# Changes to a nanobody against a clostridial protein tyrosine phosphatase

Target, a protein tyrosine phosphatase from Clostridia: MRKLLFICTGNTCRSSLAEVIARRILEERGKEKEVLVSSAGLAAIPGMPASPQAIEVAEQEGLDLKGHQARNATPEGLKEADLILTMTEQHKQMICELVPRIDDKVYTLKEYAADTREEIENNPDIADPFGESVEVYQECYEELKRYVTRAMDKFLEKEPGADSA

Starting nanobody, numbered sequentially rather than by an antibody scheme: QVQLQESGGGLVQAGGSLRLSCAASAALASIDSVGWYRQAPGKERAAAAAAYPNGGTRAADSVKGRFTISRDNAKNTVYLQMNSLKPEDTAVYYCAAIVLRGFFSEYWGQGTQVTVSS

Modelled complex:
């Protein structure tokens, strides 16, 4: 079972939304037994629920974040992940500085999902909606859905042995 | 290594206010996030408030609008302002610090008792 890990700062907004979006995609594609999706923060307060706005936006889309509890990444969890997708370049840099020899599996979400570097060079990050209105969270959700879908397409194509041509 | 020491707990009447303090050791400059947790009798410890590196703060739904976390980096101190206290807020309150560069370490204080009488 491959392990996919989404990372943001507090694990109450962006990475928690990305996790439930990805889990829905796996269920829709019948792949939920092949990939374990999780999320964590680099500076979370463990046990905090998802932001009320994130819960509301997820519910409007038929996703459930009400049971989410924030957690921090661990060196073990980072090393065990097969792919780590961060919300920002700063998150990616922090992980690569703190954990030796991990850079070959750490990408920003947009970097991993994009077909070309030029596509995202002026907007490489998923902006933090923390403290903003539900409308800003909705925009964040829509952006996450687009990039998580593309990332999942690429990740699922790269299954071990699937590329036997 | 970070040491945390809570103070300011005690007995207070319902409707009253308390301000908890959490003093951090000299290593506070490396602290990324800080939080307050509470554990009521017979309950699991739960997060009550959080302050993040970007300056943002949150309170748990059960205390939203009543509890406010703040951080004074110059004094290496974290505060929890608790207003409109209720008997169900009776708990041991713990300060916690999250340090990324300490191998994702969590540091905890010893706790301070808050008792809210009816």
């Amino acid at each position: 079972m491959r392990k996919l890990l989404f990372i943001c700062t507090g694990n109450t907004c962006r990475s928690s939304l990305a996790e439930v979006i990805a889990r829905r995609i796996l269920e829709e594609r019948g792949k939920e037994k092949e990939v374990l999706v999780s999320s964590a923060g680099l500076a979370a307060i463990p046990g905090m629920p998802a932001s009320p706005q994130a819960i509301e936006v997820a519910e409007q889309e038929g996703l459930d974040l009400k049971g989410h509890q924030a957690r921090n990444a661990t060196p073990e969890g980072l090393k065990e992940a097969d792919l780590i997708l961060t919300m920002t370049e700063q998150h990616k840099q922090m992980i690569c500085e703190l954990v030796p020899r991990i850079d070959d599996k750490v990408y920003t979400l947009k970097e991993y999902a994009a077909d070309t570097r030029e596509e995202i060079e002026n907007n490489p990050d998923i902006a933090d909606p923390f403290g903003e209105s539900v409308e800003v969270y909705q925009e964040c959700y829509e952006e996450l859905k687009r990039y998580v879908t593309r990332a999942m397409d690429k990740f699922l194509e790269k299954e071990p042995g699937a590329d036997s041509a | 290594q970070v040491q945390l020491q809570e103070s300011g707990g005690g007995l207070v009447q319902a409707g009253g206010s308390l301000r908890l303090s959490c003093a951090a050791s000299a290593a506070l400059a490396s602290i990324d996030s800080v939080g307050w947790y509470r554990q009521a009798p017979g309950k699991e410890r739960a997060a009550a408030a959080a302050a993040y590196p970007n300056g943002g703060t949150r309170a748990a739904d059960s205390v939203k609008g009543r509890f406010t976390i703040s951080r004074d980096n110059a004094k290496n101190t974290v505060y929890l302002q608790m207003n409109s206290l209720k008997p169900e807020d009776t708990a041991v309150y713990y300060c916690a610090a999250i340090v990324l560069r300490g191998f994702f370490s969590e540091y905890w204080g010893q706790g301070t008792q808050v008792t809210v009488s009816s």

All structures and outcomes below are predictions from a structural model, plausible but never measured.

## Round 1: S33T

Basically, S33T pushes predicted binding far downward. In the starting design, the binder's Ser33, in CDR1, hydrogen-bonds to the backbone of target Ala43 and packs against Ala43 and Ile45. With threonine, the model finds no reliable way to seat the nanobody. The hydroxyl is still there, so the added methyl group may be crowding this target loop or turning the hydroxyl away from its partner. The starting sequence remains the working design.

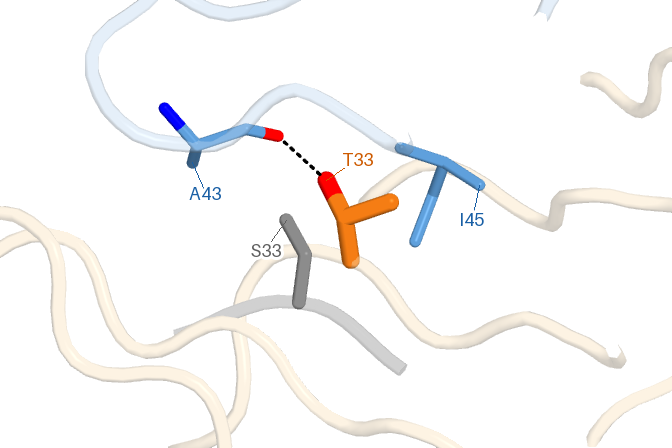
S33T beside target Ala43 and Ile45, with the old side chain in gray, the new one in orange and target residues in blue. Each close-up shows one of several predicted models, with close polar atoms joined by dashes; the text follows the consensus of the predictions, so the two can differ.

## Round 2: P53R

What P53R produces in the model is much weaker binding. The binder's Pro53, in CDR2, rests against target Thr9 and Ala43, while the arginine variant has no dependable placement. Proline is compact and restrains the backbone. A long, charged, flexible side chain plausibly both loosens the loop and overfills the space. The working design keeps Pro53.

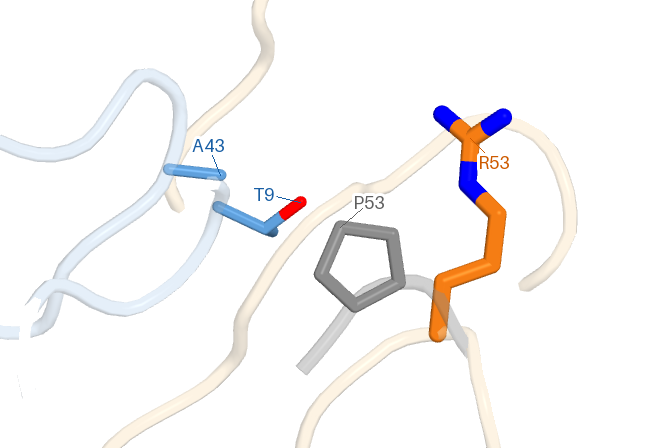
P53R with target Thr9 and Ala43.

## Round 3: V34A

For the V34A variant, the predicted affinity improves. Position 34 of the binder, in CDR1, only grazes target Ile45, whether it holds valine or alanine, so the contacts do not explain the gain. A smaller side chain might let neighboring Ser33 settle differently, but that is conjecture. V34A enters the working design.

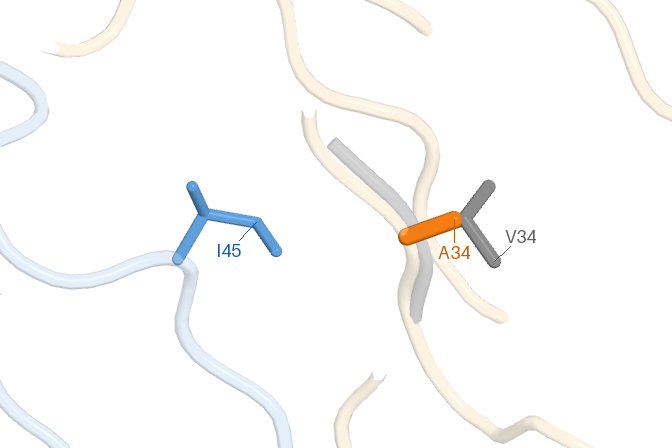
V34A near target Ile45.

## Round 4: A50P and F103I

With A50P and F103I, this binder is expected to grip the target far worse. In the working design, the binder's Ala50, in CDR2, packs against target Ile45 and Met48, and its Phe103, in CDR3, lies against target Pro75. The variant yields no trustworthy complex.

Proline lacks a backbone NH and could distort the strand that carries position 50, while isoleucine gives up the flat ring that can stack on a target proline. Either change could be responsible, and neither is kept.

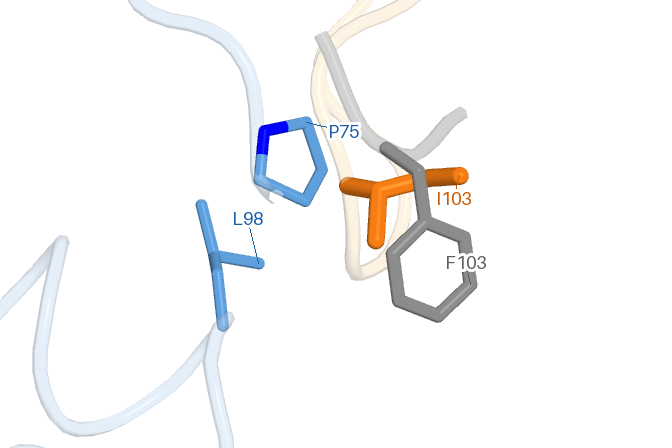
F103I with target Pro75 and Leu98, the variant laid onto the earlier design's pose.

## Round 5: S33T

Basically, S33T, now on the Ala34 background, sends computed binding sharply downward. The binder's Ser33 still hydrogen-bonds to the backbone of target Ala43 and sits against Ala43 and Ile45, and threonine again leaves the placement uncertain. Shrinking the neighboring residue apparently makes no room for a branched side chain here. Ser33 stays.

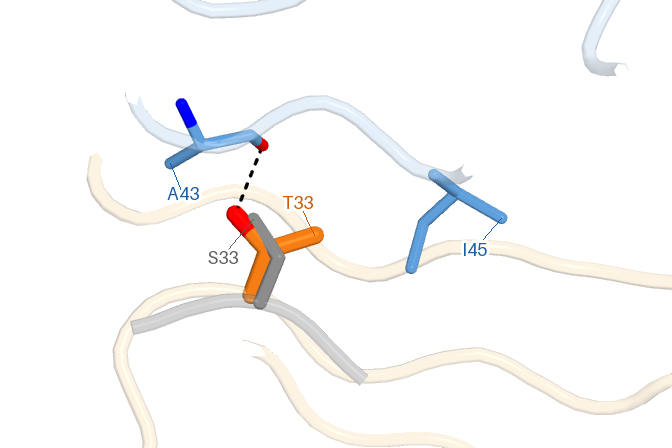
S33T with target Ala43 and Ile45.

## Round 6: R58L

What R58L produces, where the target is concerned, is tighter predicted binding. The binder's Arg58, in CDR2, lies against target Met48 and Phe130 and hydrogen-bonds to the backbone of Pro49. Leucine gives up that bond, stays on Met48, and now packs against target Thr12 and Ser51. Elsewhere, the binder's framework Ala47 gains contact with target Gly47.

The likely lesson is that a compact, nonpolar side chain fits this patch well enough to outweigh a lost hydrogen bond, and it avoids the cost of partly burying a charge. R58L joins the working design.

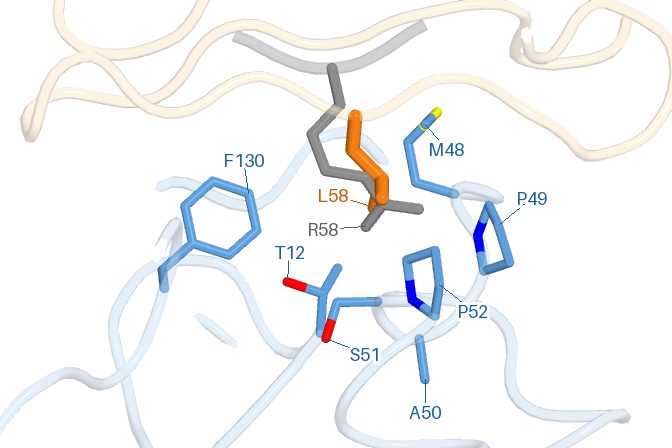
R58L among target Thr12, Met48, Pro49, Ser51 and Phe130.

## Round 7: L58D

For the L58D variant, the modelled affinity declines. The binder's Leu58 packs against target Thr12, Met48 and Ser51. Aspartate keeps Met48 and touches Phe130, but loses Thr12 and Ser51. A contact gained between binder Leu100 and target Leu98 does not make up the difference.

Aspartate branches much as leucine does, which points to chemistry as the cause: a carboxylate is costly to pull out of water and place beside methionine and phenylalanine. Leu58 is retained.

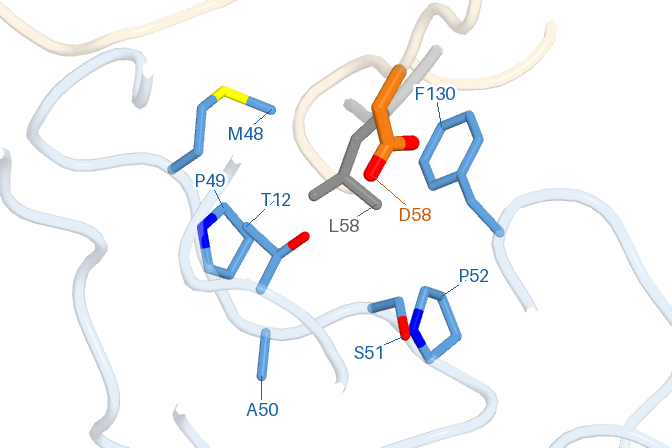
L58D among target Thr12, Met48, Ser51 and Phe130.

## Round 8: A50L and I98M

With A50L and I98M, the predicted grip on the target is much worse. Beforehand, the binder's Ala50 sits on target Ile45 and Met48, and its Ile98, in CDR3, sits on target Ala43. Afterward, the model cannot settle on a bound arrangement.

Both replacements are nonpolar, so shape is the likelier problem. Leucine may be too bulky at position 50, or flexible methionine may support the Ala43 contact less well than isoleucine. This round cannot separate the two, and the working design takes neither.

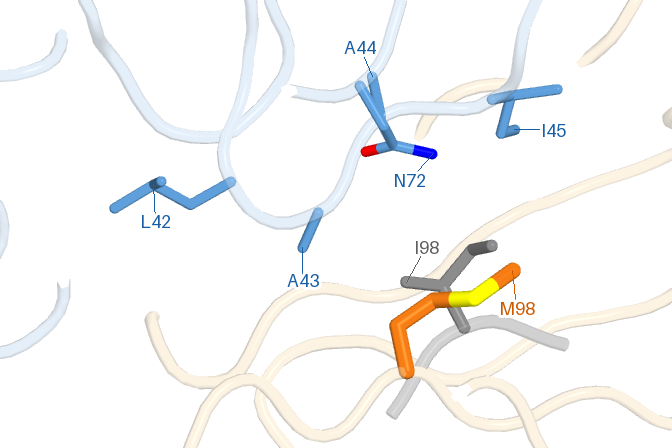
I98M beside the target stretch from Leu42 to Ile45, with Asn72.

## Round 9: L100V and F104I

Basically, L100V and F104I together push predicted binding upward. Both positions are in the binder's CDR3. Leu100 packs against target Leu42 and Met94, whereas valine only brushes Leu42, Ala43, Met94 and Leu98. Phe104, well packed in the starting design, by now makes just glancing contact with target Ala73. Isoleucine in its place packs against target Leu42 and Asn72.

Close contact with Leu42 thus passes from position 100 to position 104. The smaller, branched pair may let the loop lie more comfortably on this surface, though neither change can be credited alone. Both go into the working design.

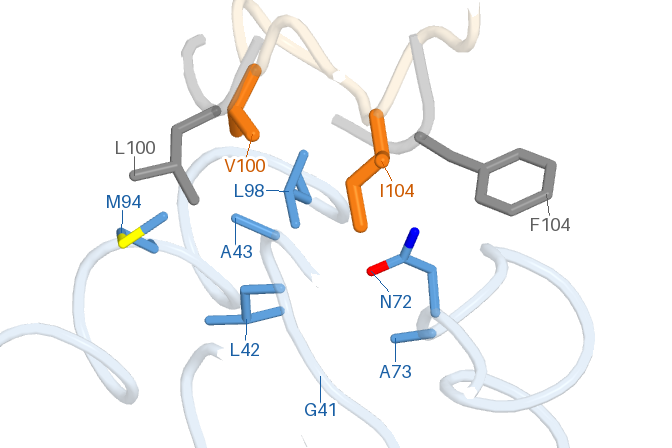
L100V and F104I with target Leu42, Ala43, Asn72, Ala73, Met94 and Leu98.

## Round 10: G102R

What G102R produces in the model is essentially unaltered binding. At this CDR3 position of the binder, glycine and arginine alike only skim target Leu98, although binder Val100 now packs against target Ala43. The long side chain probably stays mostly in solvent, where it neither clashes nor contributes. The working design keeps Gly102.

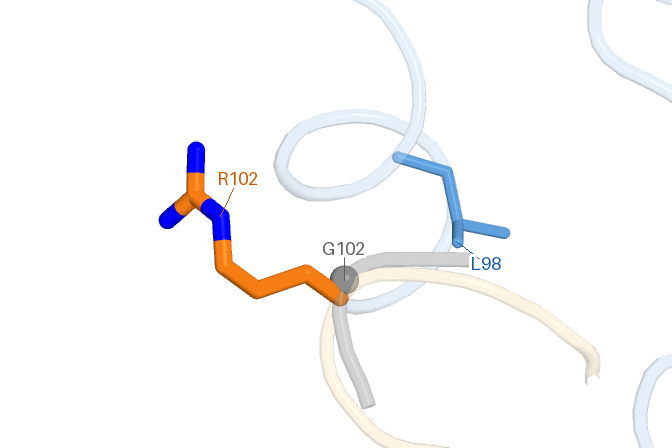
G102R near target Leu98.

## Round 11: A50T and N54D

For the variant with A50T and N54D, the computed affinity falls steeply. In the working design, binder Ala50 packs against target Ile45 and Met48, and binder Asn54, also in CDR2, hydrogen-bonds to target Asp128. No credible complex emerges for the variant.

Threonine brings a branch and a hydroxyl into a nonpolar contact. Aspartate replaces a hydrogen-bond donor with a negative charge facing another negative charge. Each is a plausible cause, and both changes are dropped.

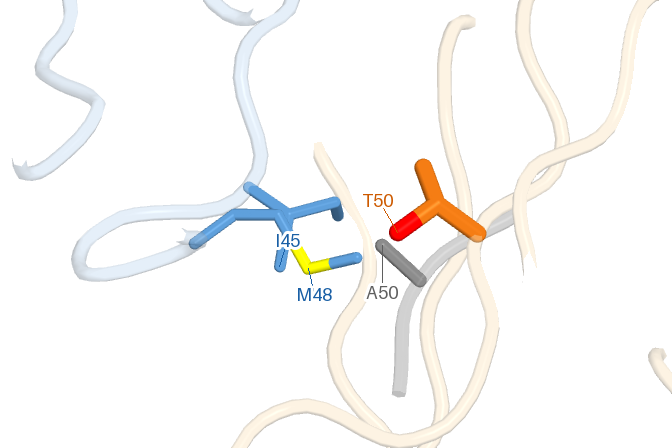
A50T with target Ile45 and Met48.

## Round 12: A50M

With A50M, this binder is predicted to grip the target far worse. The binder's Ala50 fits against target Ile45 and Met48, but with methionine the model has no convincing placement for the nanobody.

Here position 50 changes alone. Methionine is nonpolar and flexible, so its result suggests that there is little room beyond alanine's methyl group. That reading also fits the proline, leucine and threonine variants, although each carried a second change. Ala50 stays.

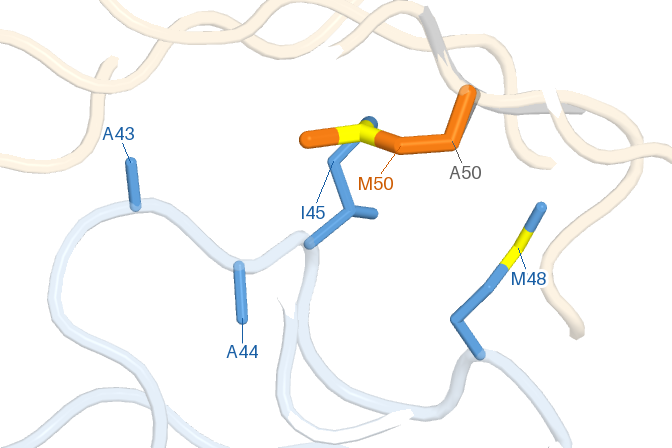
A50M with target Ala43, Ala44, Ile45 and Met48.

## Round 13: N54Q

Basically, N54Q leaves predicted binding about where it was. The binder's Asn54 hydrogen-bonds to target Asp128, while the longer glutamine makes no lasting contact with the target. The bond therefore seems to be worth little, perhaps because water can replace it. Simply losing it is unlikely to explain round 11, though charge repulsion remains possible there. The working design keeps Asn54.

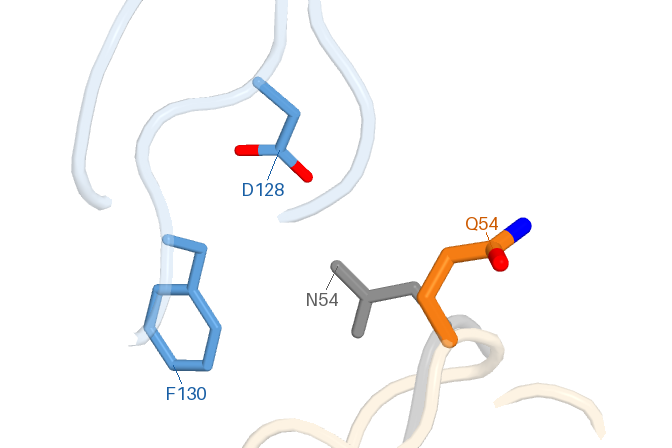
N54Q near target Asp128 and Phe130.

## Round 14: L58F

What L58F produces is weaker modelled binding. In the current working design, binder Leu58 packs against target Thr12, Met48, Ser51 and Phe130. Phenylalanine keeps only Met48 of these and reaches target Pro52 instead. The shift spreads: binder Ala47 loses target Gly47, while binder Tyr37 gains packing on target Pro46 and binder Glu106 forms a hydrogen bond to target Asn72.

Being nonpolar is apparently not enough, and the ring may be too large to fit where leucine does. Of the residues tried here, only leucine packs against Thr12 and Ser51. It remains in the working design.

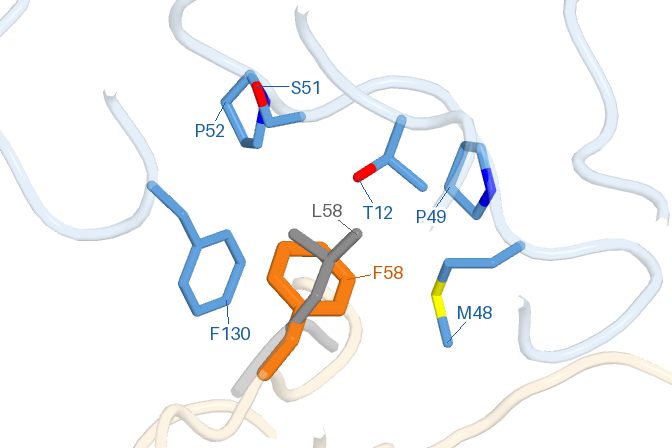
L58F among target Thr12, Met48, Ser51, Pro52 and Phe130.

## Round 15: A59M

For the A59M variant, the predicted affinity holds roughly steady. Position 59 of the binder, in CDR2, makes only faint contact with target Met48 as either alanine or methionine. The extra length probably points away from the interface. The change is not adopted.

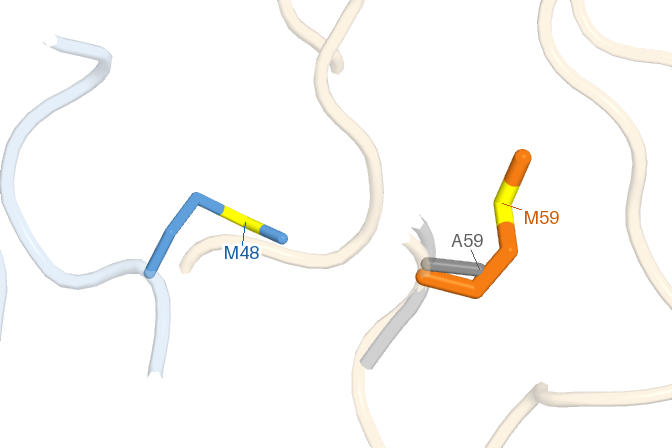
A59M near target Met48.

## The final design: V34A, R58L, L100V and F104I

The best design overall is the one reached in round 9. It is predicted to bind far better than the starting nanobody, and the model is confident about its interface.

Final sequence: QVQLQESGGGLVQAGGSLRLSCAASAALASIDSAGWYRQAPGKERAAAAAAYPNGGTLAADSVKGRFTISRDNAKNTVYLQMNSLKPEDTAVYYCAAIVVRGFISEYWGQGTQVTVSS

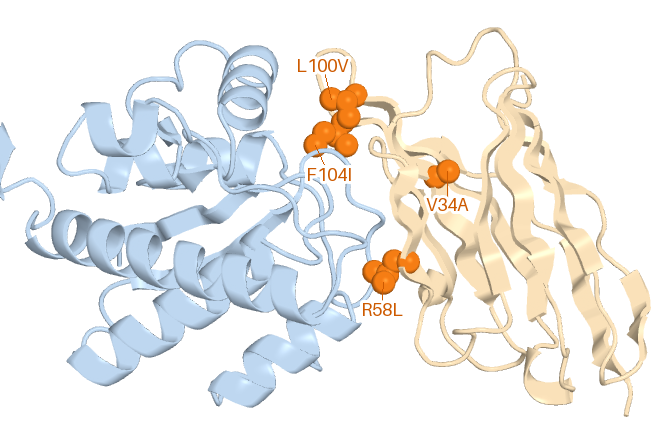
The whole final complex, with the target in pale blue, the binder in pale orange and the side chains that differ from the start as orange spheres.

## What this target wants from a binder

The predictions favor a close fit around the target loop from Leu42 to Met48. Binder Ser33 and framework Tyr37 hydrogen-bond to its backbone at Ala43 and Pro46, and both pack against Ile45. Binder Ala47 covers target Gly47 and Met48, and binder Ala50 sits against Ile45 and Met48. Small side chains appear essential at positions 33 and 50, where even modest added bulk is best avoided.

On the neighboring surface, binder Tyr52 lies against target Gly10 and Phe130, and binder Pro53 against Thr9. The model prefers that compact proline to arginine. At binder position 58 it favors a medium-sized aliphatic side chain, with leucine bridging target Thr12, Met48, Ser51 and Phe130 better than a charge of either sign or an aromatic ring.

In CDR3, the predictions favor Val100 and Ile104 as a pair, with the isoleucine on target Leu42 and Asn72. Alanine is preferred to valine at binder position 34, for reasons the contacts do not reveal. Binder positions 54, 59 and 102 tolerate the single changes tried but gain nothing from them, and an acidic residue facing target Asp128 remains suspect. Overall, the predictions favor small or medium side chains that fit this surface closely over larger ones that reach for more of it.